Designing a minibinder against FlgD

The target is the flagellar hook assembly protein FlgD from Pannonibacter.

Target sequence: MSANVASVISSSGLGYLGQTVEAYGNTNTLTDGSATWGYTLDQSAESVTISIYDESGTKVWSGEGGTEAGSHSFTWDGTTTSGTQLEDGGVYTISISATDSSGSEIDGTTTVKGTVTGVDTSGTSSVLKIGGASVLVSNVISIG

Starting binder sequence: SLSREERIERLRELLEKYFPGLTDDQAVYYYILFENMIYAQPGRHVREVTEKDAEDFMKYYRLIKSQ

Co-folded model of the target and the binder:
């Protein structure tokens, strides 16, 4: 493969197709009965609330999260707060709300991990597909 | 600077002409998409929500939904 073709493939995101990636983002796909997000907290929190929204903007699940400063992993089993099991293939968005003992907001980031099933180059930025979920190529952290 | 609740409500106000009558849940949902699409990376935290931010969000939103 020539350097020019490899450069175009890398910059367009085609090299990610079929790869498992980690990227900054809060949207993932329910796959094989679960969806996983990472989140970080810049400092330890008094309270962390995790909420999951479907594509209609409906909150389908809410619960407490880990409060220590640093990295956390959260895996959702696709069950709504009322106990209904949701089907694979759905796209869900996580909200992390972290506050200190004064009620002040604690900063953090979210990540997703998943296998790239498609690449969309039609826009001004390339988009990776993880199931139905979209991740900007510029937000990819790592492959593998 | 605005609190998270104030930023959510500010975005809801700016999006009214595109999405009239958002529920409270929908307002949060659009806000977290806004964060994800504009300010996802470390060190980039949303502190304000401007009319330009809302216009930028609508451009990305329409592009993704037109697919």
């Amino acid at each position: 493969m020539s350097a020019n073709v490899a450069s175009v493939i890398s910059s367009s995101g085609l090299g990610y197709l079929g790869q498992t990636v980690e990227a900054y983002g809060n949207t993932n796909t329910l796959t094989d009965g679960s969806a996983t997000w990472g989140y970080t907290l810049d400092q330890s929190a008094e309270s962390v609330t995790i909420s999951i929204y479907d594509e209609s903007g409906t909150k389908v699940w809410s619960g407490e999260g880990g409060t220590e400063a640093g990295s956390h992993s959260f895996t959702w089993d696709g069950t709504t707060t009322s106990g209904t099991q949701l089907e694979d293939g759905g796209v869900y968005t996580i909200s992390i709300s972290a506050t200190d003992s004064s009620g002040s907001e604690i900063d953090g980031t979210t990540t997703v991990k998943g296998t790239v099933t498609g690449v969309d180059t039609s826009g001004t930025s390339s988009v990776l597909k993880i199931g139905g979920a979209s991740v900007l190529v510029s937000n990819v952290i790592s492959i593998g | 600077s605005l609190s998270r609740e104030e930023r959510i409500e500010r975005l809801r106000e700016l999006l009214e002409k595109y999405f009239p009558g958002l529920t409270d849940d929908q307002a949060v949902y659009y806000y977290i998409l806004f964060e994800n699409m504009i300010y996802a990376q470390p060190g980039r935290h949303v502190r304000e929500v401007t009319e330009k931010d809302a216009e930028d969000f609508m451009k990305y939103y329409r592009l993704i939904k037109s697919q």

All structures and binding changes here come from a model's prediction of each variant's interface, not from measurement.

Against the target, R7Y together with D25V makes for a far worse predicted binder than the starting design. The binder's R7 forms a salt bridge with target E105, and its D25 packs against target Y53. Tyrosine cannot supply the positive charge, and valine is branched and nonpolar where aspartate is acidic. The model cannot place this mutant reliably, and either substitution could be responsible.

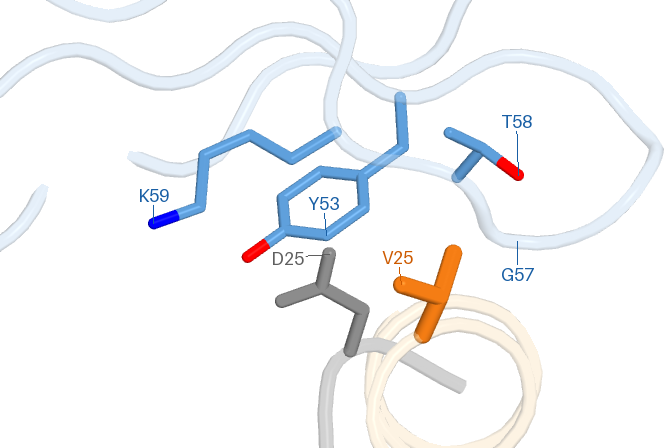
D25V laid onto the earlier pose near target Y53, G57, T58 and K59, with the old side chain gray, the new one orange and target residues blue. Each close-up shows one of several predicted models, with close polar atoms joined by dashes; the text goes by what most predictions agree on, which may be fewer bonds.

According to the structural model, Y29E greatly decreases binding. The ring of binder Y29 lies against target Y53, E55, G57 and T93, whereas the mutant has no dependable docking position. Glutamate probably fails to cover this surface, and it would bring a negative charge near target E55.

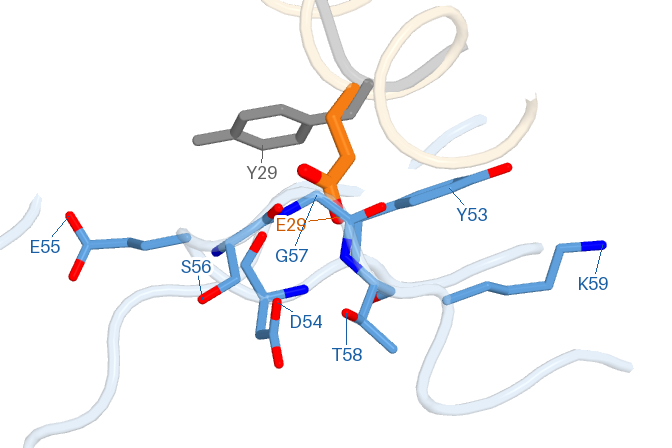
Y29E laid onto the earlier pose beside target Y53, E55 and G57.

L63N is a predicted loss for binding. Leucine, in the binder's third helix, rests against target G123, while asparagine only grazes target S125, V127 and L136. A hydrogen bond gained between binder H45 and target D107 does not compensate. A nonpolar side chain seems better suited to this partly hydrophobic patch.

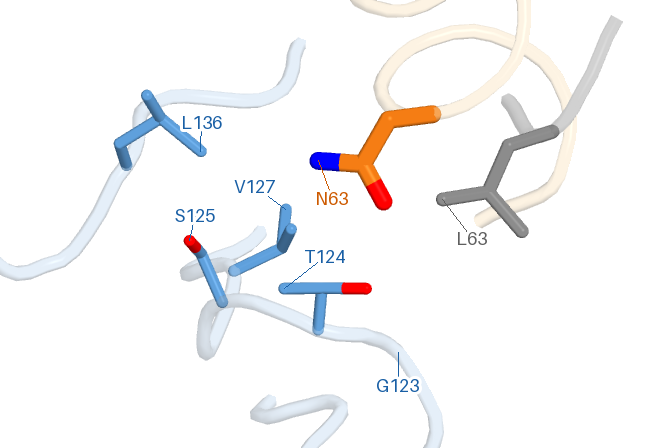
L63N near target G123, S125, V127 and L136.

Combining D25R with P42G makes for a worse binder in the prediction. Arginine leaves target Y53 to lie against G57 and hydrogen-bond to T58, while binder Q26 loses its own contact with target G57. Glycine gives up the proline's packing on target Y24 and T109, although binder Y39 now reaches the latter. The loss cannot be assigned to either substitution alone.

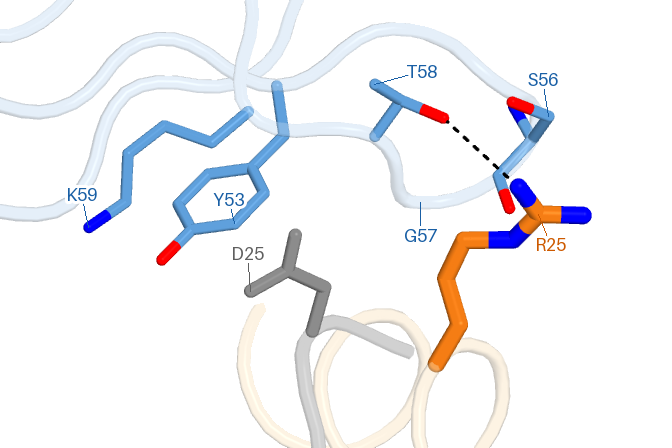
D25R near target Y53, G57 and T58.

According to the model, R47S decreases binding. The binder's loop residue R47 forms a salt bridge with target D107, and serine, short and uncharged, keeps no lasting contact. Losing the charge pair is the likely cause, despite new packing between binder L63 and target L136. The starting design remains the running best.

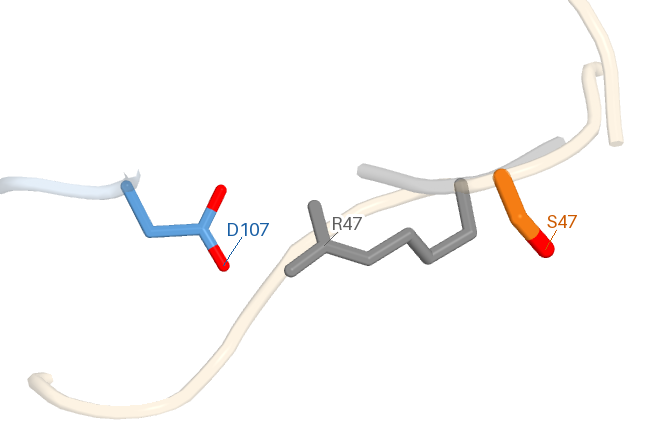
R47S beside target D107.

Y39R is a predicted gain for binding. The tyrosine has no persistent contact with the target, but arginine hydrogen-bonds to the backbone of target G108. Binder H45 also gains a hydrogen bond to target D107, while binder R4 and N36 lose theirs to target S95 and N26. A long, positive hydrogen-bond donor plausibly suits this stretch beside the acidic D107. This mutant becomes the running best.

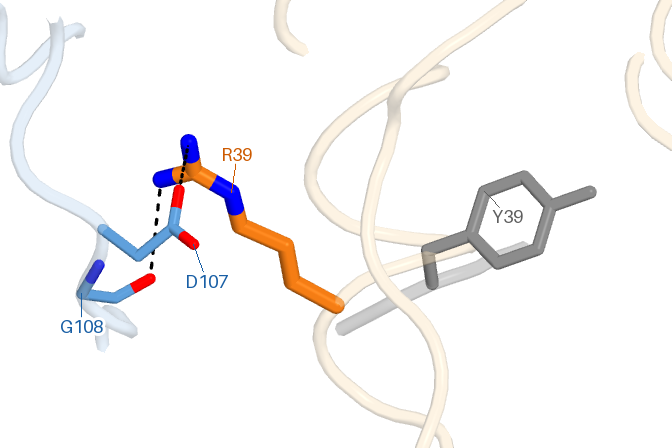
Y39R beside target D107 and G108.

Against the target, I64T makes for a much worse predicted binder. In the running best, binder I64 packs against target S134 and shares a hydrogen bond with it that involves backbone. Threonine holds neither contact. It is branched like isoleucine but smaller and more polar, which suggests that nonpolar bulk helps seat the third helix.

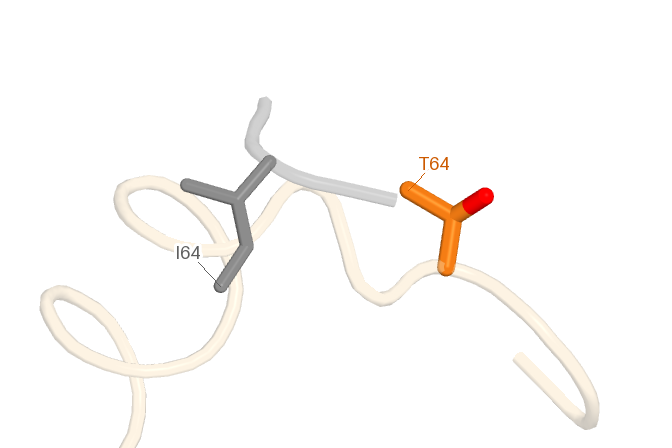
I64T with the old binder laid onto the new pose and no target residue close enough to be drawn.

According to the structural model, N36E increases binding. In the running best, asparagine packs against target G25 and N26. Glutamate keeps the G25 contact and hydrogen-bonds to the N26 backbone, perhaps helped by its extra reach. Elsewhere, binder Q26 gains a backbone-to-backbone hydrogen bond with target G57, and binder I32 trades its hydrogen bond to target N26 and its packing on Y53 for packing on N26. The benefit may therefore involve reseating the second helix. The running best now carries Y39R and N36E.

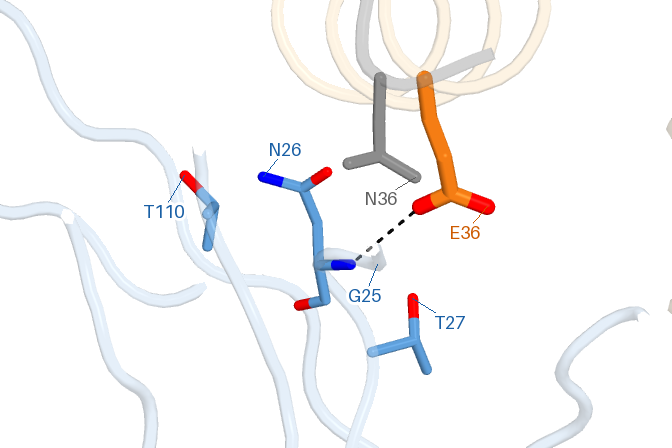
N36E near target G25, N26 and T27.

L22I is roughly binding-neutral in the prediction. Neither side chain at this binder loop position stays in touch with the target, so the conservative exchange has little to disturb directly. Binder R4 gains a hydrogen bond to target E105, while binder R39 loses a salt bridge it has formed with target D107, and binder L63 leaves target L136. The substitution is not kept.

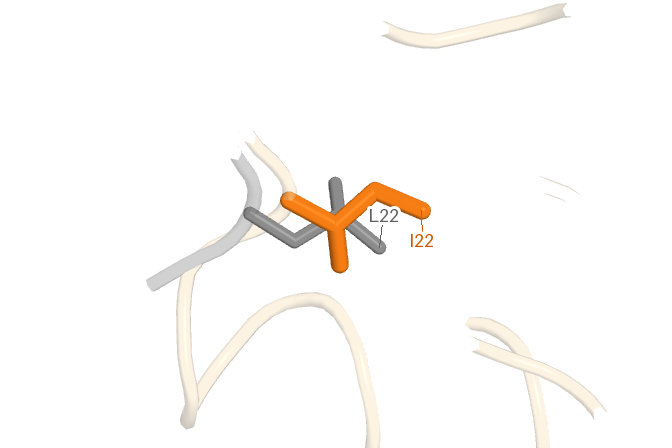
L22I, with no target residue close enough to be drawn.

Together, P42K and S66G make for a better predicted binder. By now binder P42 has no lasting target contact, and lysine makes none either. Binder S66 only brushes target D120, and glycine loses even that. The main differences lie elsewhere: binder R39 moves from target D107 and G108 to pack against Y24 and hydrogen-bond to T109, and binder A40 also settles against target Y24. Any benefit appears indirect, and neither substitution can take the credit alone. Both join the running best.

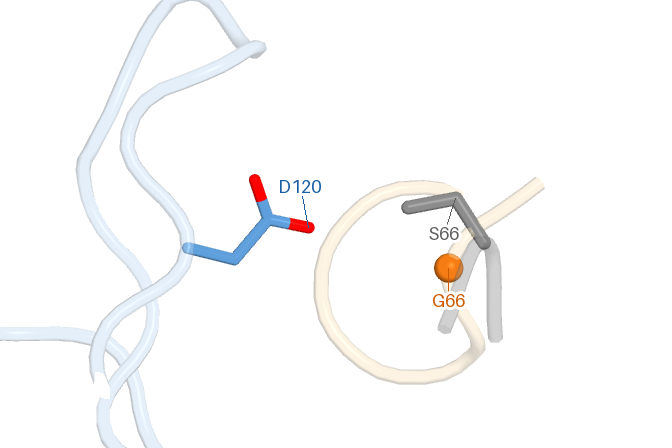
S66G near target D120.

According to the model, V28E leaves binding about the same. Binder V28 packs against target Y53, and glutamate preserves that packing while adding hydrogen bonds to target Y53 and S95. The new bonds may only repay the cost of removing water from a charged group. The running best keeps valine.

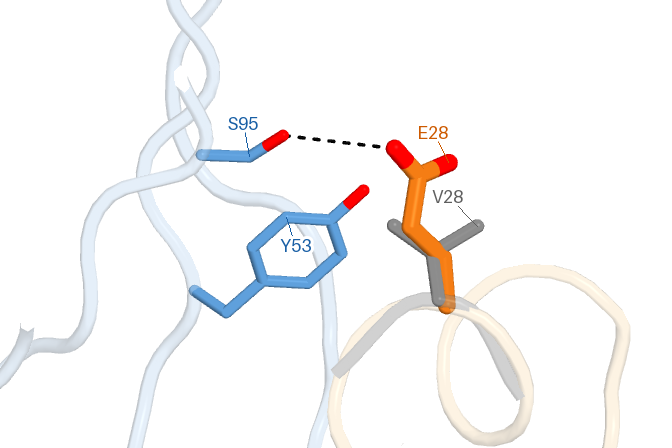
V28E beside target Y53 and S95.

D25A is a predicted loss for binding. In the running best, binder D25 packs against target Y53 and K59 and hydrogen-bonds to the K59 backbone. Alanine merely skims target G57, and the neighboring binder Q26 loses its hold on target S56 and G57. New contacts farther along the helix do not make up for this, suggesting that the aspartate helps position its neighbor as well as itself.

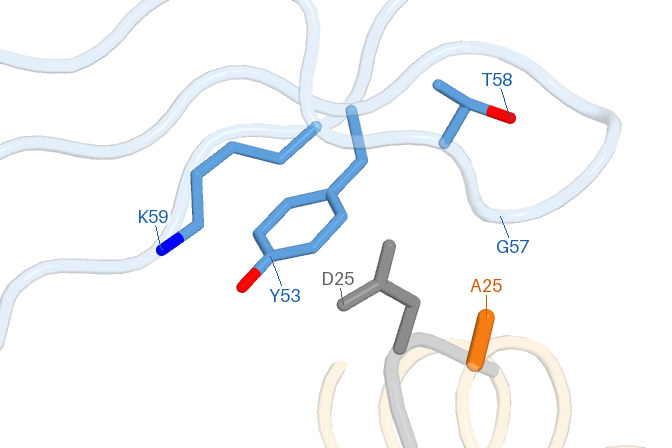
D25A near target Y53, G57 and K59.

Against the target, D25E with I32K makes for a far worse predicted binder. Glutamate retains the aspartate's contacts with target K59 but loses Y53. Lysine still lies against target S95, but replaces the isoleucine's packing on target N26 with a hydrogen bond involving backbone. Putting a charge at a nonpolar packing position may be costly, although the longer acid at binder position 25 could also contribute.

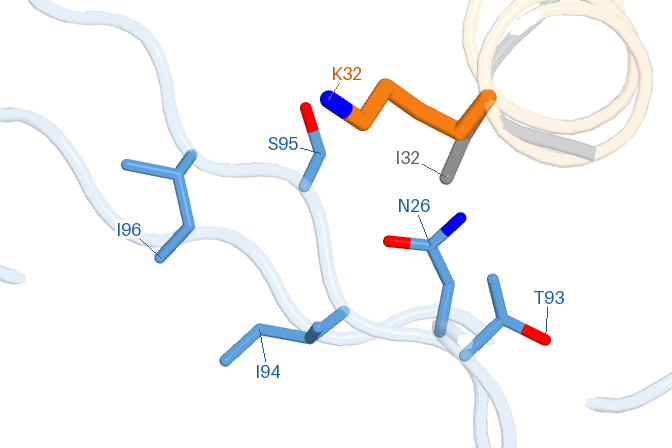
I32K near target N26, T93 and S95.

According to the structural model, E36Y sharply decreases binding. Binder E36 touches target G25 and hydrogen-bonds to the N26 backbone. Tyrosine contacts more of the target, packing against Y24, G25 and N26 and hydrogen-bonding to N139 and the Y24 backbone. However, binder R39 loses its hydrogen bond to target T109, and binder A40 leaves target Y24. The bulky ring may gain its contacts by displacing more useful ones.

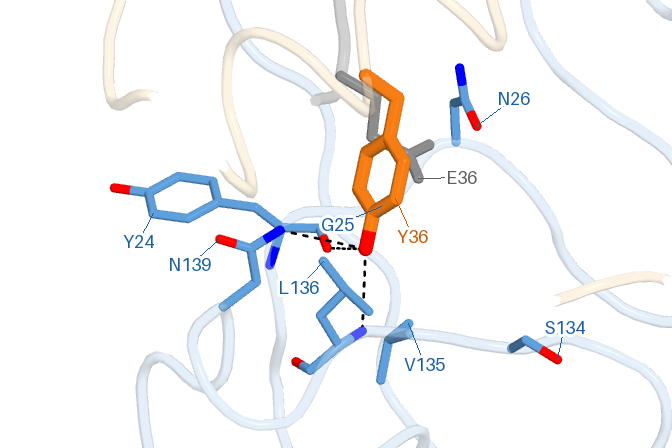
E36Y among target Y24, G25, N26 and N139.

D25K is an expected loss for binding. Like the arginine tried earlier, lysine lies against target G57 and hydrogen-bonds to T58, abandoning the aspartate's contacts with Y53 and K59. Binder Q26 again loses its hold on the target loop. Repulsion from target K59 may contribute, but uncharged alanine also fares worse, so losing the aspartate's particular fit is the more general explanation.

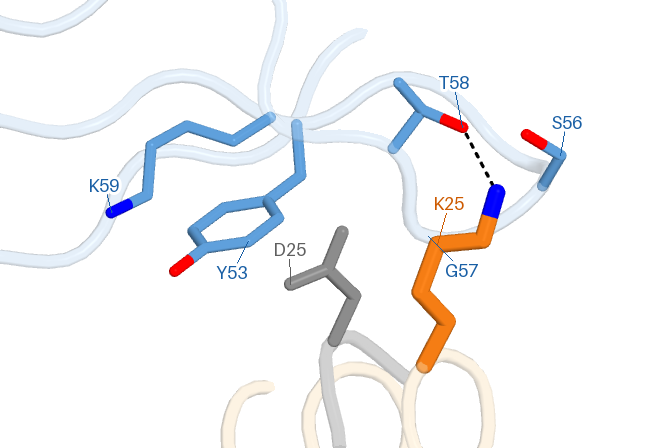
D25K near target Y53, G57, T58 and K59.

Against the target, Q26D makes for a much worse predicted binder. Binder Q26 hydrogen-bonds to the backbone of target S56, packs against G57 and pairs with it backbone to backbone. Aspartate only just reaches S56, and binder D25 loses target Y53 and K59 as well. Shorter and lacking an amide donor, aspartate appears unable to stand in for glutamine, and the two neighboring binder positions seem to depend on each other.

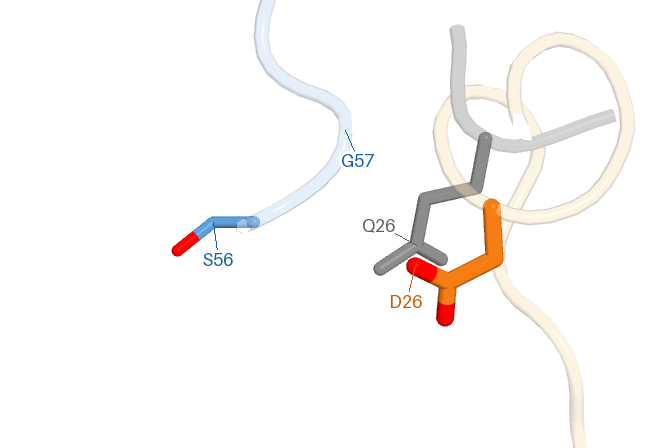
Q26D beside target S56 and G57.

According to the model, A40I decreases binding. Both alanine and isoleucine pack against target Y24 and N139, so the local contacts do not explain the result. At the other end of the helix, however, binder D25 loses target Y53 and K59. The larger side chain may act as a wedge that shifts the helix.

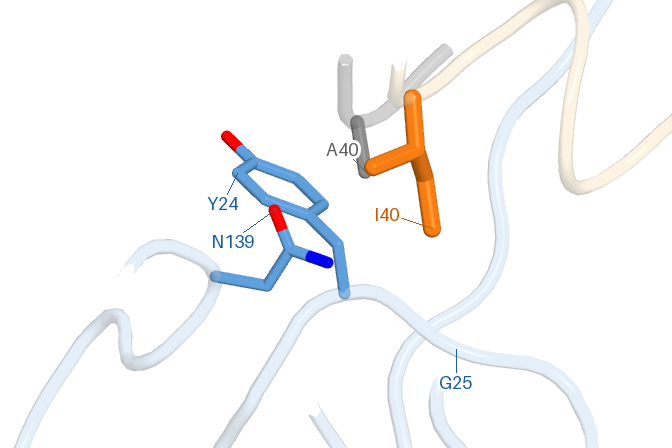
A40I beside target Y24 and N139.

Y29S together with Q41V is a large predicted loss for binding. Serine keeps binder Y29's contact with target Y53 but not those with G57 and T93. Valine loses binder Q41's hydrogen bond to target S138 and only grazes L136. Binder R39 also leaves target Y24 and T109 for G108. The result agrees with Y29E in suggesting a need for the ring, but the two substitutions cannot be separated.

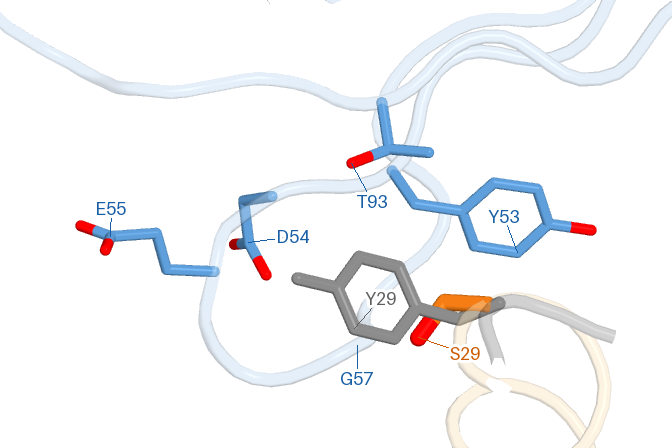
Y29S near target Y53, G57 and T93.

The best design overall carries N36E, Y39R, P42K and S66G. It is predicted to bind far better than the starting design, and the model is confident of its interface.

Final binder sequence: SLSREERIERLRELLEKYFPGLTDDQAVYYYILFEEMIRAQKGRHVREVTEKDAEDFMKYYRLIKGQ

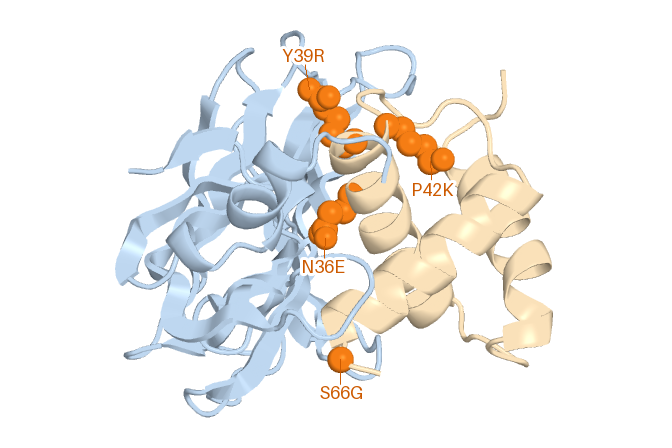
The final complex, with the target pale blue, the binder pale orange and the side chains that differ from the start as orange spheres.

The predictions favor a binder whose second helix is held at both ends. At one end, binder D25 and Q26 supply a short acid and an amide that engage the backbone of target S56, G57 and K59. Next come an aromatic ring at binder position 29, against target Y53, G57 and T93, and probably a nonpolar side chain at 32, against target N26 and S95. Toward the other end, the model prefers glutamate at binder position 36 for the target N26 backbone, arginine at 39 for target Y24 and T109, and a small residue at 40. Binder Q41 hydrogen-bonds to target S138, though its contribution is not tested alone.

Around this helix, the predictions favor a positive charge at binder position 47 for target D107, perhaps another at 7 for target E105, and nonpolar side chains at binder positions 63 and 64 near target L136. Binder positions 22 and 28 tolerate the substitutions tried. The changes to avoid, as modelled, are replacing D25 or Q26, removing the Y29 ring or the R47 charge, putting a large ring at 36 or extra bulk at 40, and making 63 or 64 polar. New contacts offer little predicted benefit when they come at the expense of those that seat the helix.